Antibody Fv against a ferredoxin subunit of a non-heme iron oxygenase

The target was the ferredoxin subunit of a non-heme iron oxygenase from Planctomycetota.

Target sequence: MSIRVRLASAHEIPVGTGREFVAGDRIVALFHTADGWHALDGICSHAGGPLAQGRVEDGVVTCPWHGWQYRLETGHHCLNSRIQQSCFTVEVVGDDLFVTID

Starting binder, an antibody Fv with heavy and light chains, each numbered sequentially: VH: EVKLEESGGGLVQPGGSMKLSCVASRFISEFPEMNWVRQSPEKGLEWVAQIQIELDGVATHYAESVKGRFTISRDDSKSSVYLQMNNLRAEDTGIYYCTGGMFLNWGQGTLVTVSA VL: DIVMTQAAPSVPVTPGESVSISCRSSKSLLKDLGINMLYWFLQRPGQSPQLLIYRASKKLSGVPDRFSGSGSGTAFTLRISRVEAEDVGVYYCMQSADDRYTFGAGTKLELK

In silico complex, binder last:
């Protein structure tokens, strides 16, 4: 059963940045880009790196530990699409950000 | 909600072989890293093996106590991870768990008993 | 292999007391950005292990506020303030800083 979890106020997260949240039984990296919001599993598939602290550029986040890159829209690794971070639906209601965890 | 379910445990004699299976309720591709962890009263929890998807294949790692005897593998089309265990010893007795999502998800465990 | 040492095999406790469970590693678990690859698990009787804390101090959802993790490098502590009956079980630390992960031997929390 899906749960809807409030993460933060939208104005708290500047464009071009990411922030980590614990939501339900998931660790979520929320990213604010020029074209909106994206939420991925916050634990990098390679060695558990802190994906929310990664550099965001052109719809791609780069994990700060080993440089693995994921497309924010799909969660797929840029070089091997078999590797995918889970994506979560982000909803903005007024100034409130919500994520849905299945 | 990802569910992991182990199977294939049972009684086996020393020197025997056994293959454990772990089936995920969703595509196993959501778990690039999967691990086997075993538990015995004497040693508590002991990490056994890992399989990690890499850019051009898989990487596997093993506890020293099982290296050369155990083989971890995966079949994404069956949403499954396996542990082939050969040349089993009494010390391999325990409950075997599969775990993924950086240890956020655990199965219920399957009992392996190595006894004459 | 990195040796994980939980010096106390058991800790007897009276409900309402605070306790600390220690874990030491033979090698630093500290990675870049100040992140320690240290986990704490609870295994309640008859259950699979449950992750409580990752990266030494980050609590999972549903973990009561009375639990906290601290430490860095080679020395780590799980603290439980105001222990309750449902906190009994075996607590394990684990490291993932190396290719071969290792657990401590566990510390059993039990009522006096």
């Amino acid at each position: 059963m899906s749960i809807r979890v409030r993460l933060a106020s939208a104005h708290e997260i500047p464009v071009g940045t990411g922030r980590e949240f614990v939501a339900g039984d998931r660790i979520v990296a929320l990213f604010h880009t020029a074209d909106g919001w994206h939420a991925l599993d916050g634990i990098c598939s390679h060695a558990g790196g802190p994906l929310a602290q990664g550099r965001v550029e052109d719809g791609v986040v780069t994990c700060p530990w080993h440089g693995w890159q994921y497309r924010l829209e799909t969660g797929h690794h840029c070089l091997n699409s078999r590797i995918q971070q889970s994506c979560f639906t982000v909803e903005v209601v007024g100034d409130d950000l919500f994520v849905t965890i299945d | 909600e990802v569910k992991l379910e182990e199977s294939g445990g049972g009684l086996v004699q020393p020197g025997g072989s056994m293959k454990l299976s772990c089936v995920a309720s969703r595509f196993i591709s959501e778990f690039p890293e999967m691990n086997w962890v075993r538990q015995s009263p004497e040693k508590g929890l002991e990490w056994v093996a890992q399989i990690q998807i890499e850019l051009d294949g898989v990487a596997t790692h093993y506890a020293e106590s099982v290296k050369g005897r155990f083989t971890i593998s995966r079949d994404d089309s069956k949403s499954s991870v396996y542990l082939q265990m050969n040349n089993l010893r009494a010390e391999d007795t325990g409950i075997y768990y599969c775990t993924g999502g950086m240890f956020l998800n655990w199965g219920q465990g399957t009992l392996v008993t190595v006894s004459a | 292999d990195i040796v994980m040492t939980q010096a106390a095999p058991s800790v007897p406790v009276t409900p309402g007391e605070s306790v600390s469970i220690s874990c030491r590693s033979s090698k630093s678990l500290l990675k870049d950005l100040g992140i320690n690859m240290l986990y704490w698990f609870l295994q309640r009787p008859g259950q699979s292990p449950q992750l409580l804390i990752y990266r030494a101090s980050k609590k999972l959802s549903g973990v009561p506020d009375r639990f906290s993790g601290s430490g860095s490098g080679t020395a780590f502590t799980l603290r439980i303030s105001r222990v309750e009956a449902e906190d009994v079980g075996v607590y394990y630390c684990m490291q993932s800083a190396d290719d071969r992960y290792t657990f401590g031997a566990g510390t059993k929390l039990e009522l006096k």

The structures and binding effects described here were all inferred by computation, and none was observed in an experiment.

The first mutant combined heavy S29L with light L33K, K58R and S61Y. Against the starting design, which served as the first reference, it was predicted to be a large regression, and the reference stayed. Light Leu33, in CDR-L1, had been lying against target Gln53 and Pro64. In CDR-L2, light Lys58 paired with target Glu20, and light Ser61 hydrogen-bonded through its side chain to the backbone of target Gly24. Heavy Ser29 made only slight contact. The model found no dependable placement for the mutant, so its new contacts cannot be read. A charged lysine probably suits the leucine's greasy position poorly, but the four replacements cannot be separated.

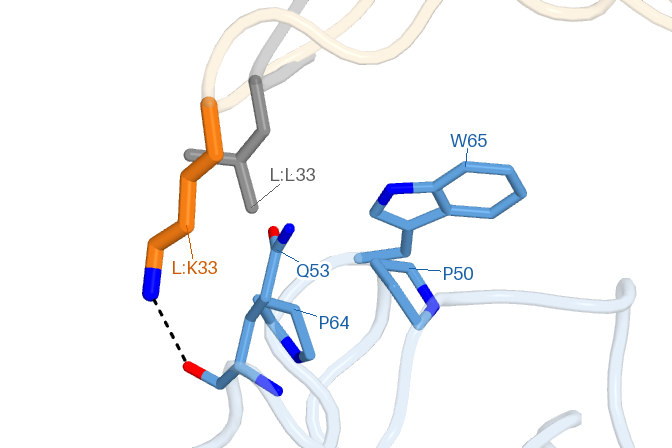
Light L33K beside target Pro50, Gln53, Pro64 and Trp65, with the old side chain in gray, the new one in orange and target residues in blue. These views use one predicted model apiece and draw its polar contacts as dashes; the text counts only contacts that most of the models share.

The binder was next changed by heavy E30F, E54L and M102Q and light L33V. What followed was a large predicted impairment, and the reference was kept. Heavy Met102, in CDR-H3, had rested on target Ile43, and the backbone of heavy Glu54, in CDR-H2, had hydrogen-bonded to target Asn80. Heavy Glu30 only grazed target Ser86. Again the binder had no reliable placement. Polar glutamine may be a poor substitute for methionine against an isoleucine, though the result belongs to the whole set.

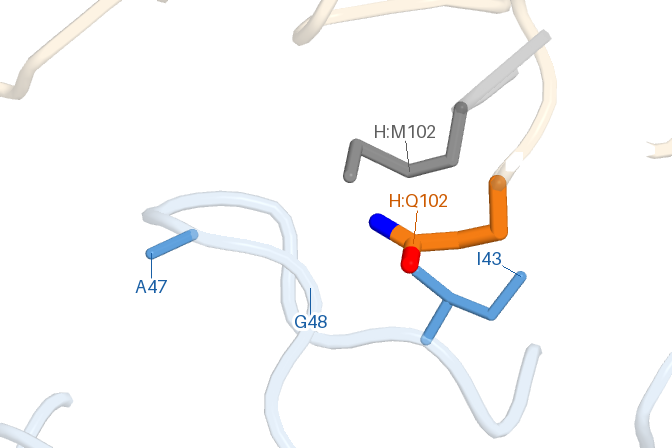
Heavy M102Q near target Ile43, Ala47 and Gly48.

Heavy L55K was made alone. It was predicted to weaken binding to the target greatly, and the reference did not change. Heavy Leu55, in CDR-H2, sat among target Trp68, His77 and Leu79, while its backbone hydrogen-bonded to target Asn80. With lysine there, the modelled complex lost its definition. The likely reason is that a charged side chain is costly to bury in a largely nonpolar pocket.

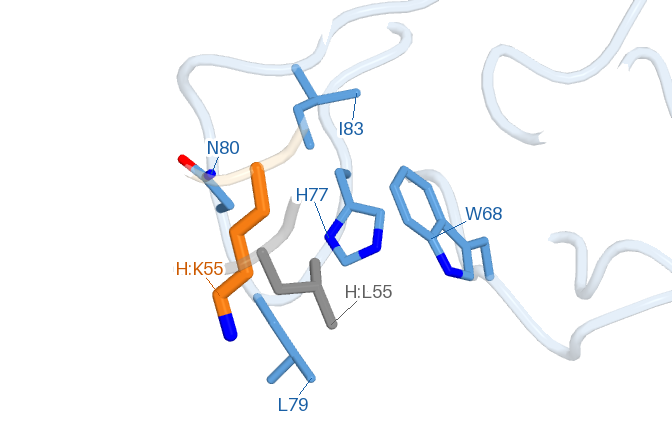
Heavy L55K with target Trp68, His77, Leu79, Asn80 and Ile83.

The next mutant carried heavy E54F, L55F and L104F with light Y54D. It was computed to be a large regression from the reference, which stayed in place. Two of the replacements fell at the CDR-H2 tip that met target Asn80 and the Trp68 pocket. Heavy Leu104, in CDR-H3, had only brushed target Asp25. Light Tyr54, a framework residue, had hydrogen-bonded to target Glu20 and covered target Ile27. No trustworthy arrangement came out of the model, and this mutant alone could not show which replacement mattered.

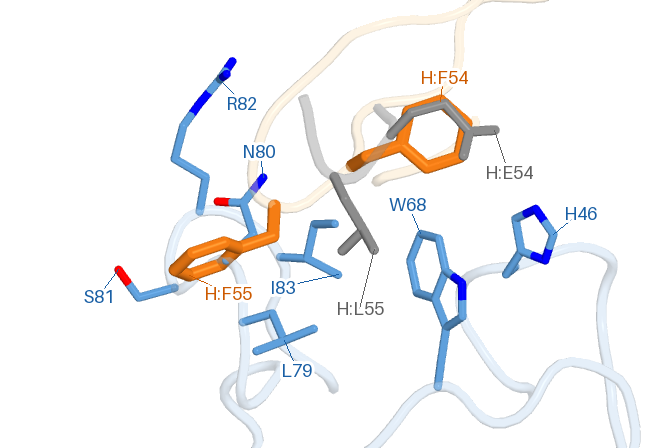
Heavy E54F and L55F, laid onto the earlier design's pose, near target His46, Trp68, Leu79, Asn80, Ser81, Arg82 and Ile83.

Light Y54D was then tested by itself. The expected consequence for binding was a large impairment, and the reference held. The tyrosine had offered both a polar group to target Glu20 and an aromatic face to target Ile27. Aspartate probably failed because its negative charge would face another negative charge at Glu20. The replacement was therefore enough on its own to cost the model its confident placement.

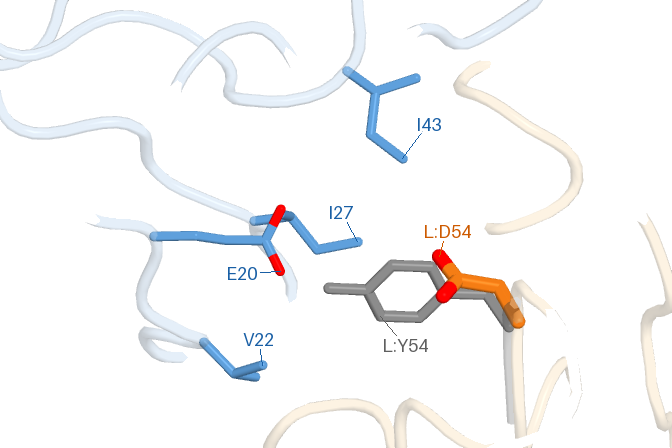
Light Y54D, laid onto the earlier design's pose, with target Glu20, Val22, Ile27 and Ile43.

Heavy S29D, Q52N and L104Y were combined with light S61W. Together they were predicted to weaken binding greatly, leaving the reference as it was. Heavy Gln52, in CDR-H2, had used its side chain to hydrogen-bond to the backbone of target Ser45, and light Ser61 had made its small, close contact with target Gly24. Neither could be followed in the mutant, whose placement was uncertain. Tryptophan may simply be too large beside that glycine, but nothing here isolates it.

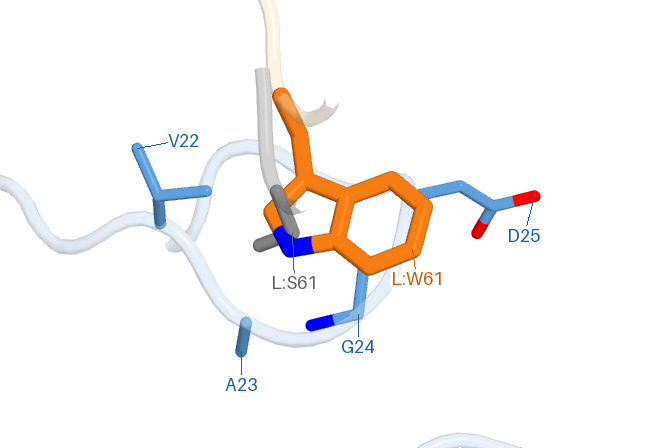
Light S61W near target Val22, Ala23, Gly24 and Asp25.

Heavy G101K was a single replacement in CDR-H3. Against the target it was a large predicted improvement on the reference, and it became the new reference. Heavy Gly101 had made no steady contact with the target. The lysine formed a salt bridge with target Asp41, hydrogen-bonded through its side chain to the backbone of target Ile43, and lay along Ile43 itself. The gain plausibly came from placing a long, positively charged side chain near an unpaired acidic residue.

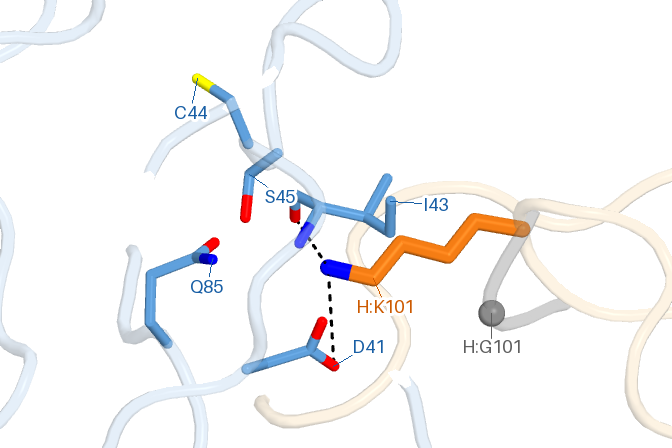
Heavy G101K with target Asp41, Ile43, Cys44, Ser45 and Gln85.

The binder, now with heavy Lys101, was changed by heavy S29M and light R55G. The modelled effect was a large impairment, and the reference was retained. Light Arg55, in CDR-L2, had formed a salt bridge with target Glu20, hydrogen-bonded through its side chain to the backbone of target Gly48, and covered target Pro50. Glycine has no side chain with which to do any of this, a likely though unisolated cause. Heavy Ser29 had only grazed target Gln84.

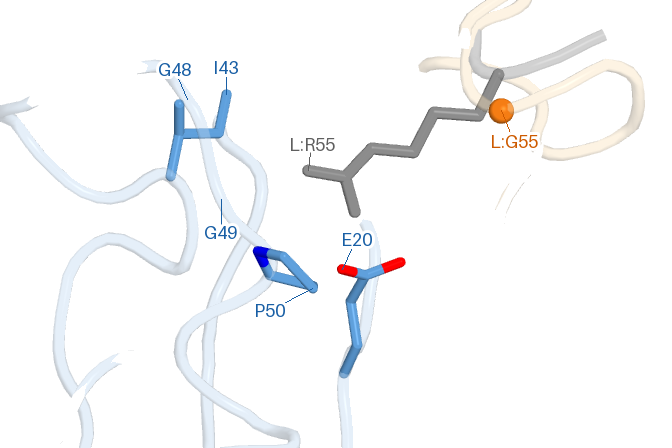
Light R55G with target Glu20, Ile43, Gly48, Gly49 and Pro50.

Light R55V and S61L came together in the next mutant. They were predicted to weaken binding greatly, and the reference remained. Valine would keep some bulk at position 55 but none of arginine's charge, so the pairing with target Glu20 could not be made. Leucine at 61 likewise lacked the hydroxyl that serine had offered to target Gly24. The model gave no dependable complex, and the two effects cannot be divided.

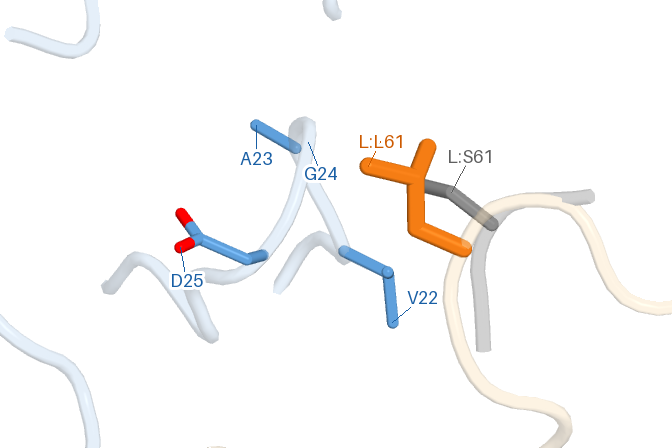
Light S61L, laid onto the earlier design's pose, near target Val22, Ala23, Gly24 and Asp25.

Heavy L55G was joined by light L33D, Y54R and S61D. This mutant was computed to be a large regression, so the reference carried on. The leucines at heavy 55 and light 33 had both filled nonpolar contacts, and light Tyr54 had touched target Glu20, Val22 and Ile27. All four positions lost their readable contacts. The loss of greasy surface at two sites is a reasonable suspect, but no single replacement can be blamed.

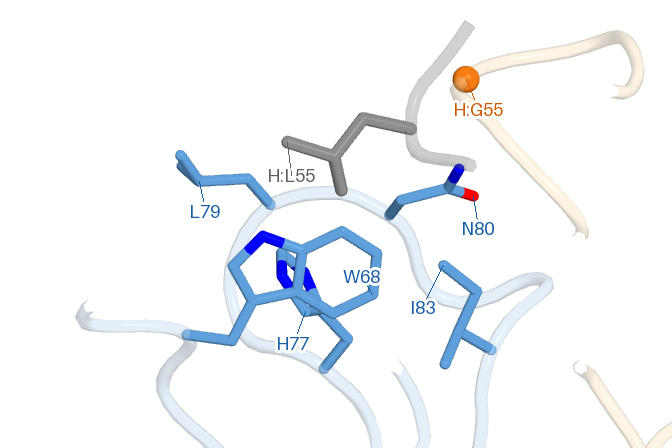
Heavy L55G with target Trp68, His77, Leu79, Asn80 and Ile83.

The binder was changed by heavy L55I and light D32P. The prediction was a plain enhancement, and this mutant became the reference. Heavy Ile55 kept every contact of the leucine: target Trp68, His77 and Leu79 around the side chain, and Asn80 at the backbone. Light Pro32, in CDR-L1, now lay against target Trp65, which the aspartate had only grazed, and its backbone hydrogen-bonded to the same residue. Exchanging a charge for a nonpolar ring beside tryptophan may have helped, though the pair was not separated.

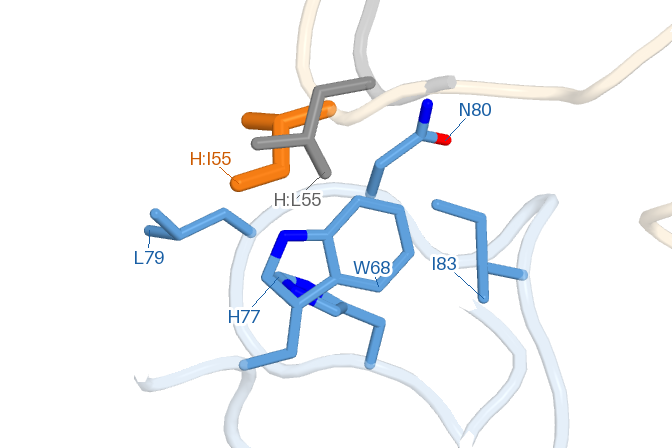
Heavy L55I with target Trp68, His77, Leu79, Asn80 and Ile83.

Heavy L104I was introduced alone. It was predicted to strengthen binding plainly, and it was carried forward as the reference. The isoleucine made firmer contact with target Asp25 than the leucine had. Elsewhere, the side chain of heavy Lys101 gained a hydrogen bond to the backbone of target His46. The two side chains are equal in size, so the branching of isoleucine may have given a better fit.

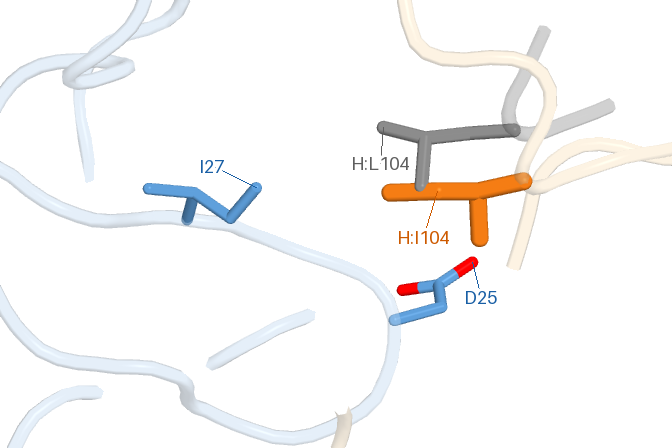
Heavy L104I near target Asp25 and Ile27.

Heavy N105Y and light Y54W were paired. The mutant was a plain predicted regression, and the reference stayed. Heavy Tyr105 made more contacts with target Asp25 than the asparagine had, and also reached target Arg26. Light Trp54 kept its cover of target Ile27 but lost the hydrogen bond to target Glu20. The backbone contacts of heavy Glu1 with target Asp102 and heavy Glu54 with target Asn80 were lost too. These losses may have outweighed the gains, but the contacts do not settle it.

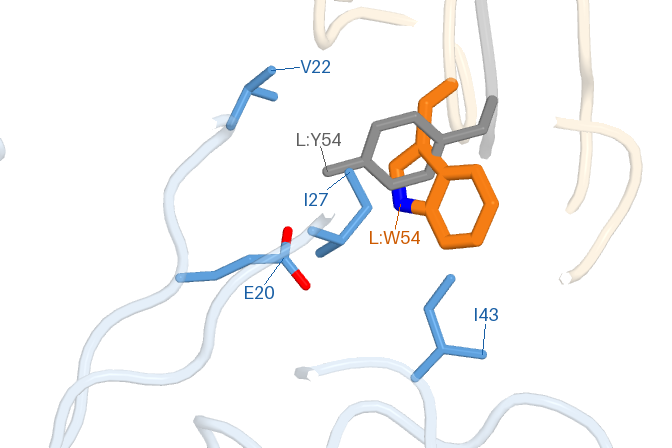
Light Y54W with target Glu20, Val22, Ile27 and Ile43.

Heavy E30D, P32N and Q52R were combined with light L60F. The expected result was a plain enhancement, and this mutant became the reference. Heavy Asn32 and Arg52 used their side chains to hydrogen-bond to the backbones of target Ser45 and His46. Light Phe60, in CDR-L2, covered target Val22, Asp25 and Ile27, where leucine had scarcely reached. Heavy Asp30 itself made little contact. Some contacts at heavy Glu1, Ile104 and Asn105 disappeared. Added polar reach and aromatic surface probably more than made up for them, with the credit shared.

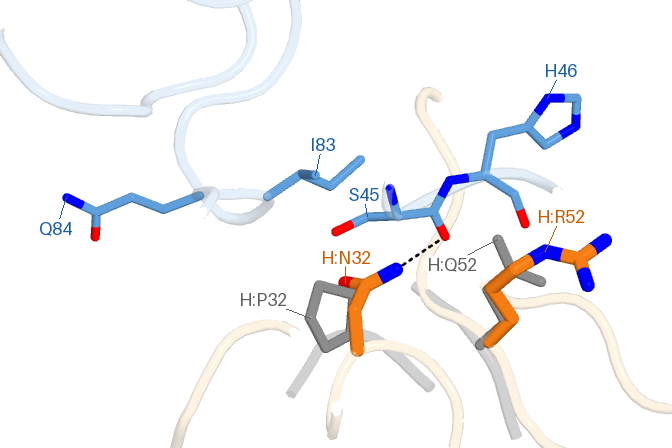
Heavy P32N and Q52R near target Ser45, His46, Ile83 and Gln84.

Heavy R26K was tested alone in CDR-H1. It was predicted to leave binding about unchanged, and the reference was kept. Heavy Arg26 had hydrogen-bonded to the backbone of target Asp102 while lying close to the like-charged target Arg26. Lysine formed a salt bridge with Asp102 instead. Both side chains are positive, which probably explains why they were interchangeable.

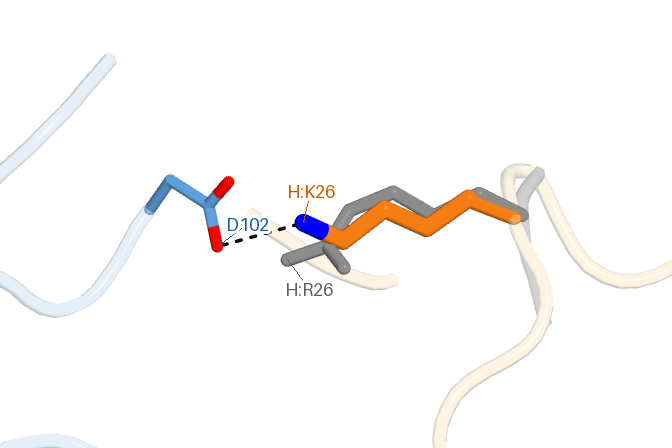
Heavy R26K beside target Asp102.

Heavy I55V and light S61R were made together. The binder was predicted to perform about as before, and the reference did not change. Valine kept target Trp68 and His77 but gave up Leu79, as might be expected of a shorter side chain. Light Arg61 traded serine's hydrogen bond at target Gly24 for a salt bridge with target Asp25. A small loss may have offset a small gain, but the pair does not prove it.

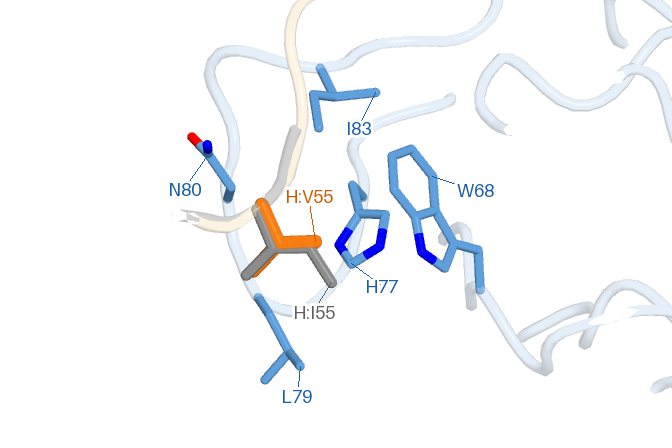
Heavy I55V with target Trp68, His77, Leu79, Asn80 and Ile83.

Heavy I28G and light K31S were also made together. Binding was predicted to be greatly impaired, and the reference stood. Heavy Ile28 had lain against target Arg26, a contact glycine could not supply. Light Lys31 had covered target Trp65, which serine only grazed. Heavy Asp30 gained a salt bridge with target Arg26 but also came near the like-charged target Asp41. Lost side-chain surface is the likeliest reason, though it does not clearly account for so large a drop.

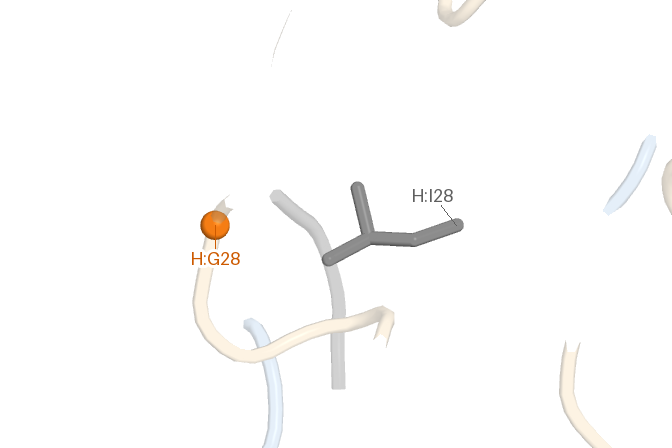
Heavy I28G, with the old binder laid onto the new pose and no target residue close enough to be drawn.

The best design overall carried heavy E30D, P32N, Q52R, L55I, G101K and L104I with light D32P and L60F. It was predicted to bind far better than the starting design, with a confidently modelled interface.

Final binder: VH: EVKLEESGGGLVQPGGSMKLSCVASRFISDFNEMNWVRQSPEKGLEWVAQIRIEIDGVATHYAESVKGRFTISRDDSKSSVYLQMNNLRAEDTGIYYCTGKMFINWGQGTLVTVSA VL: DIVMTQAAPSVPVTPGESVSISCRSSKSLLKPLGINMLYWFLQRPGQSPQLLIYRASKKFSGVPDRFSGSGSGTAFTLRISRVEAEDVGVYYCMQSADDRYTFGAGTKLELK

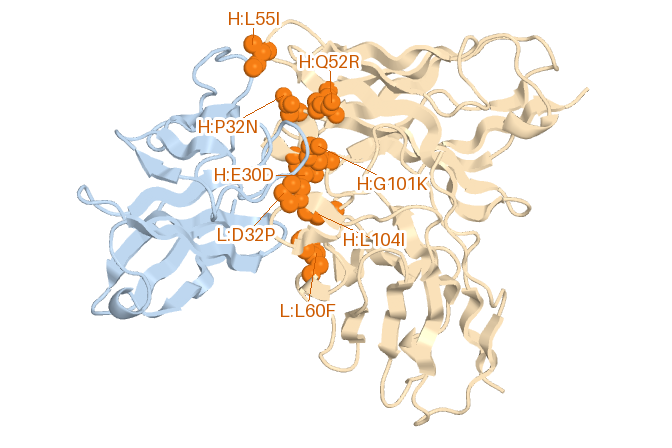
The whole final complex, with the target in pale blue, the binder in pale orange and the side chains that differ from the start as orange spheres.

For this target, the predictions favored a medium-sized aliphatic side chain at heavy 55, against Trp68, His77 and Leu79. Leucine, isoleucine and valine were all tolerated there, while lysine alone was ruinous; phenylalanine and glycine appeared only in failed combinations. Lysine at heavy 101 was the clearest single gain. Its first partner was target Asp41, but in the final model it instead reached the backbone of His46 and lay against Ile43, Ser45 and Ala47. Isoleucine at heavy 104 also helped alone, although its contact with Asp25 did not persist.

Polar side chains at heavy 32 and 52 suited the exposed backbone of Ser45 and His46, with the doubt that they arrived together. On the light chain, Tyr54 is best kept: aspartate alone was badly tolerated, and arginine and tryptophan fared poorly in company. Arg55 is best kept too, as the partner of Glu20. Leu33 and Pro32 favor nonpolar contact near Pro64 and Trp65, and an aromatic residue at 60 suits Val22 and Ile27. Serine at light 61 is the safe choice beside Gly24. Arginine was tolerated there, while bulky uncharged residues and aspartate appeared only in failed sets. Above all, the predictions advise against placing acid near Glu20 or a charge in the Trp68 pocket.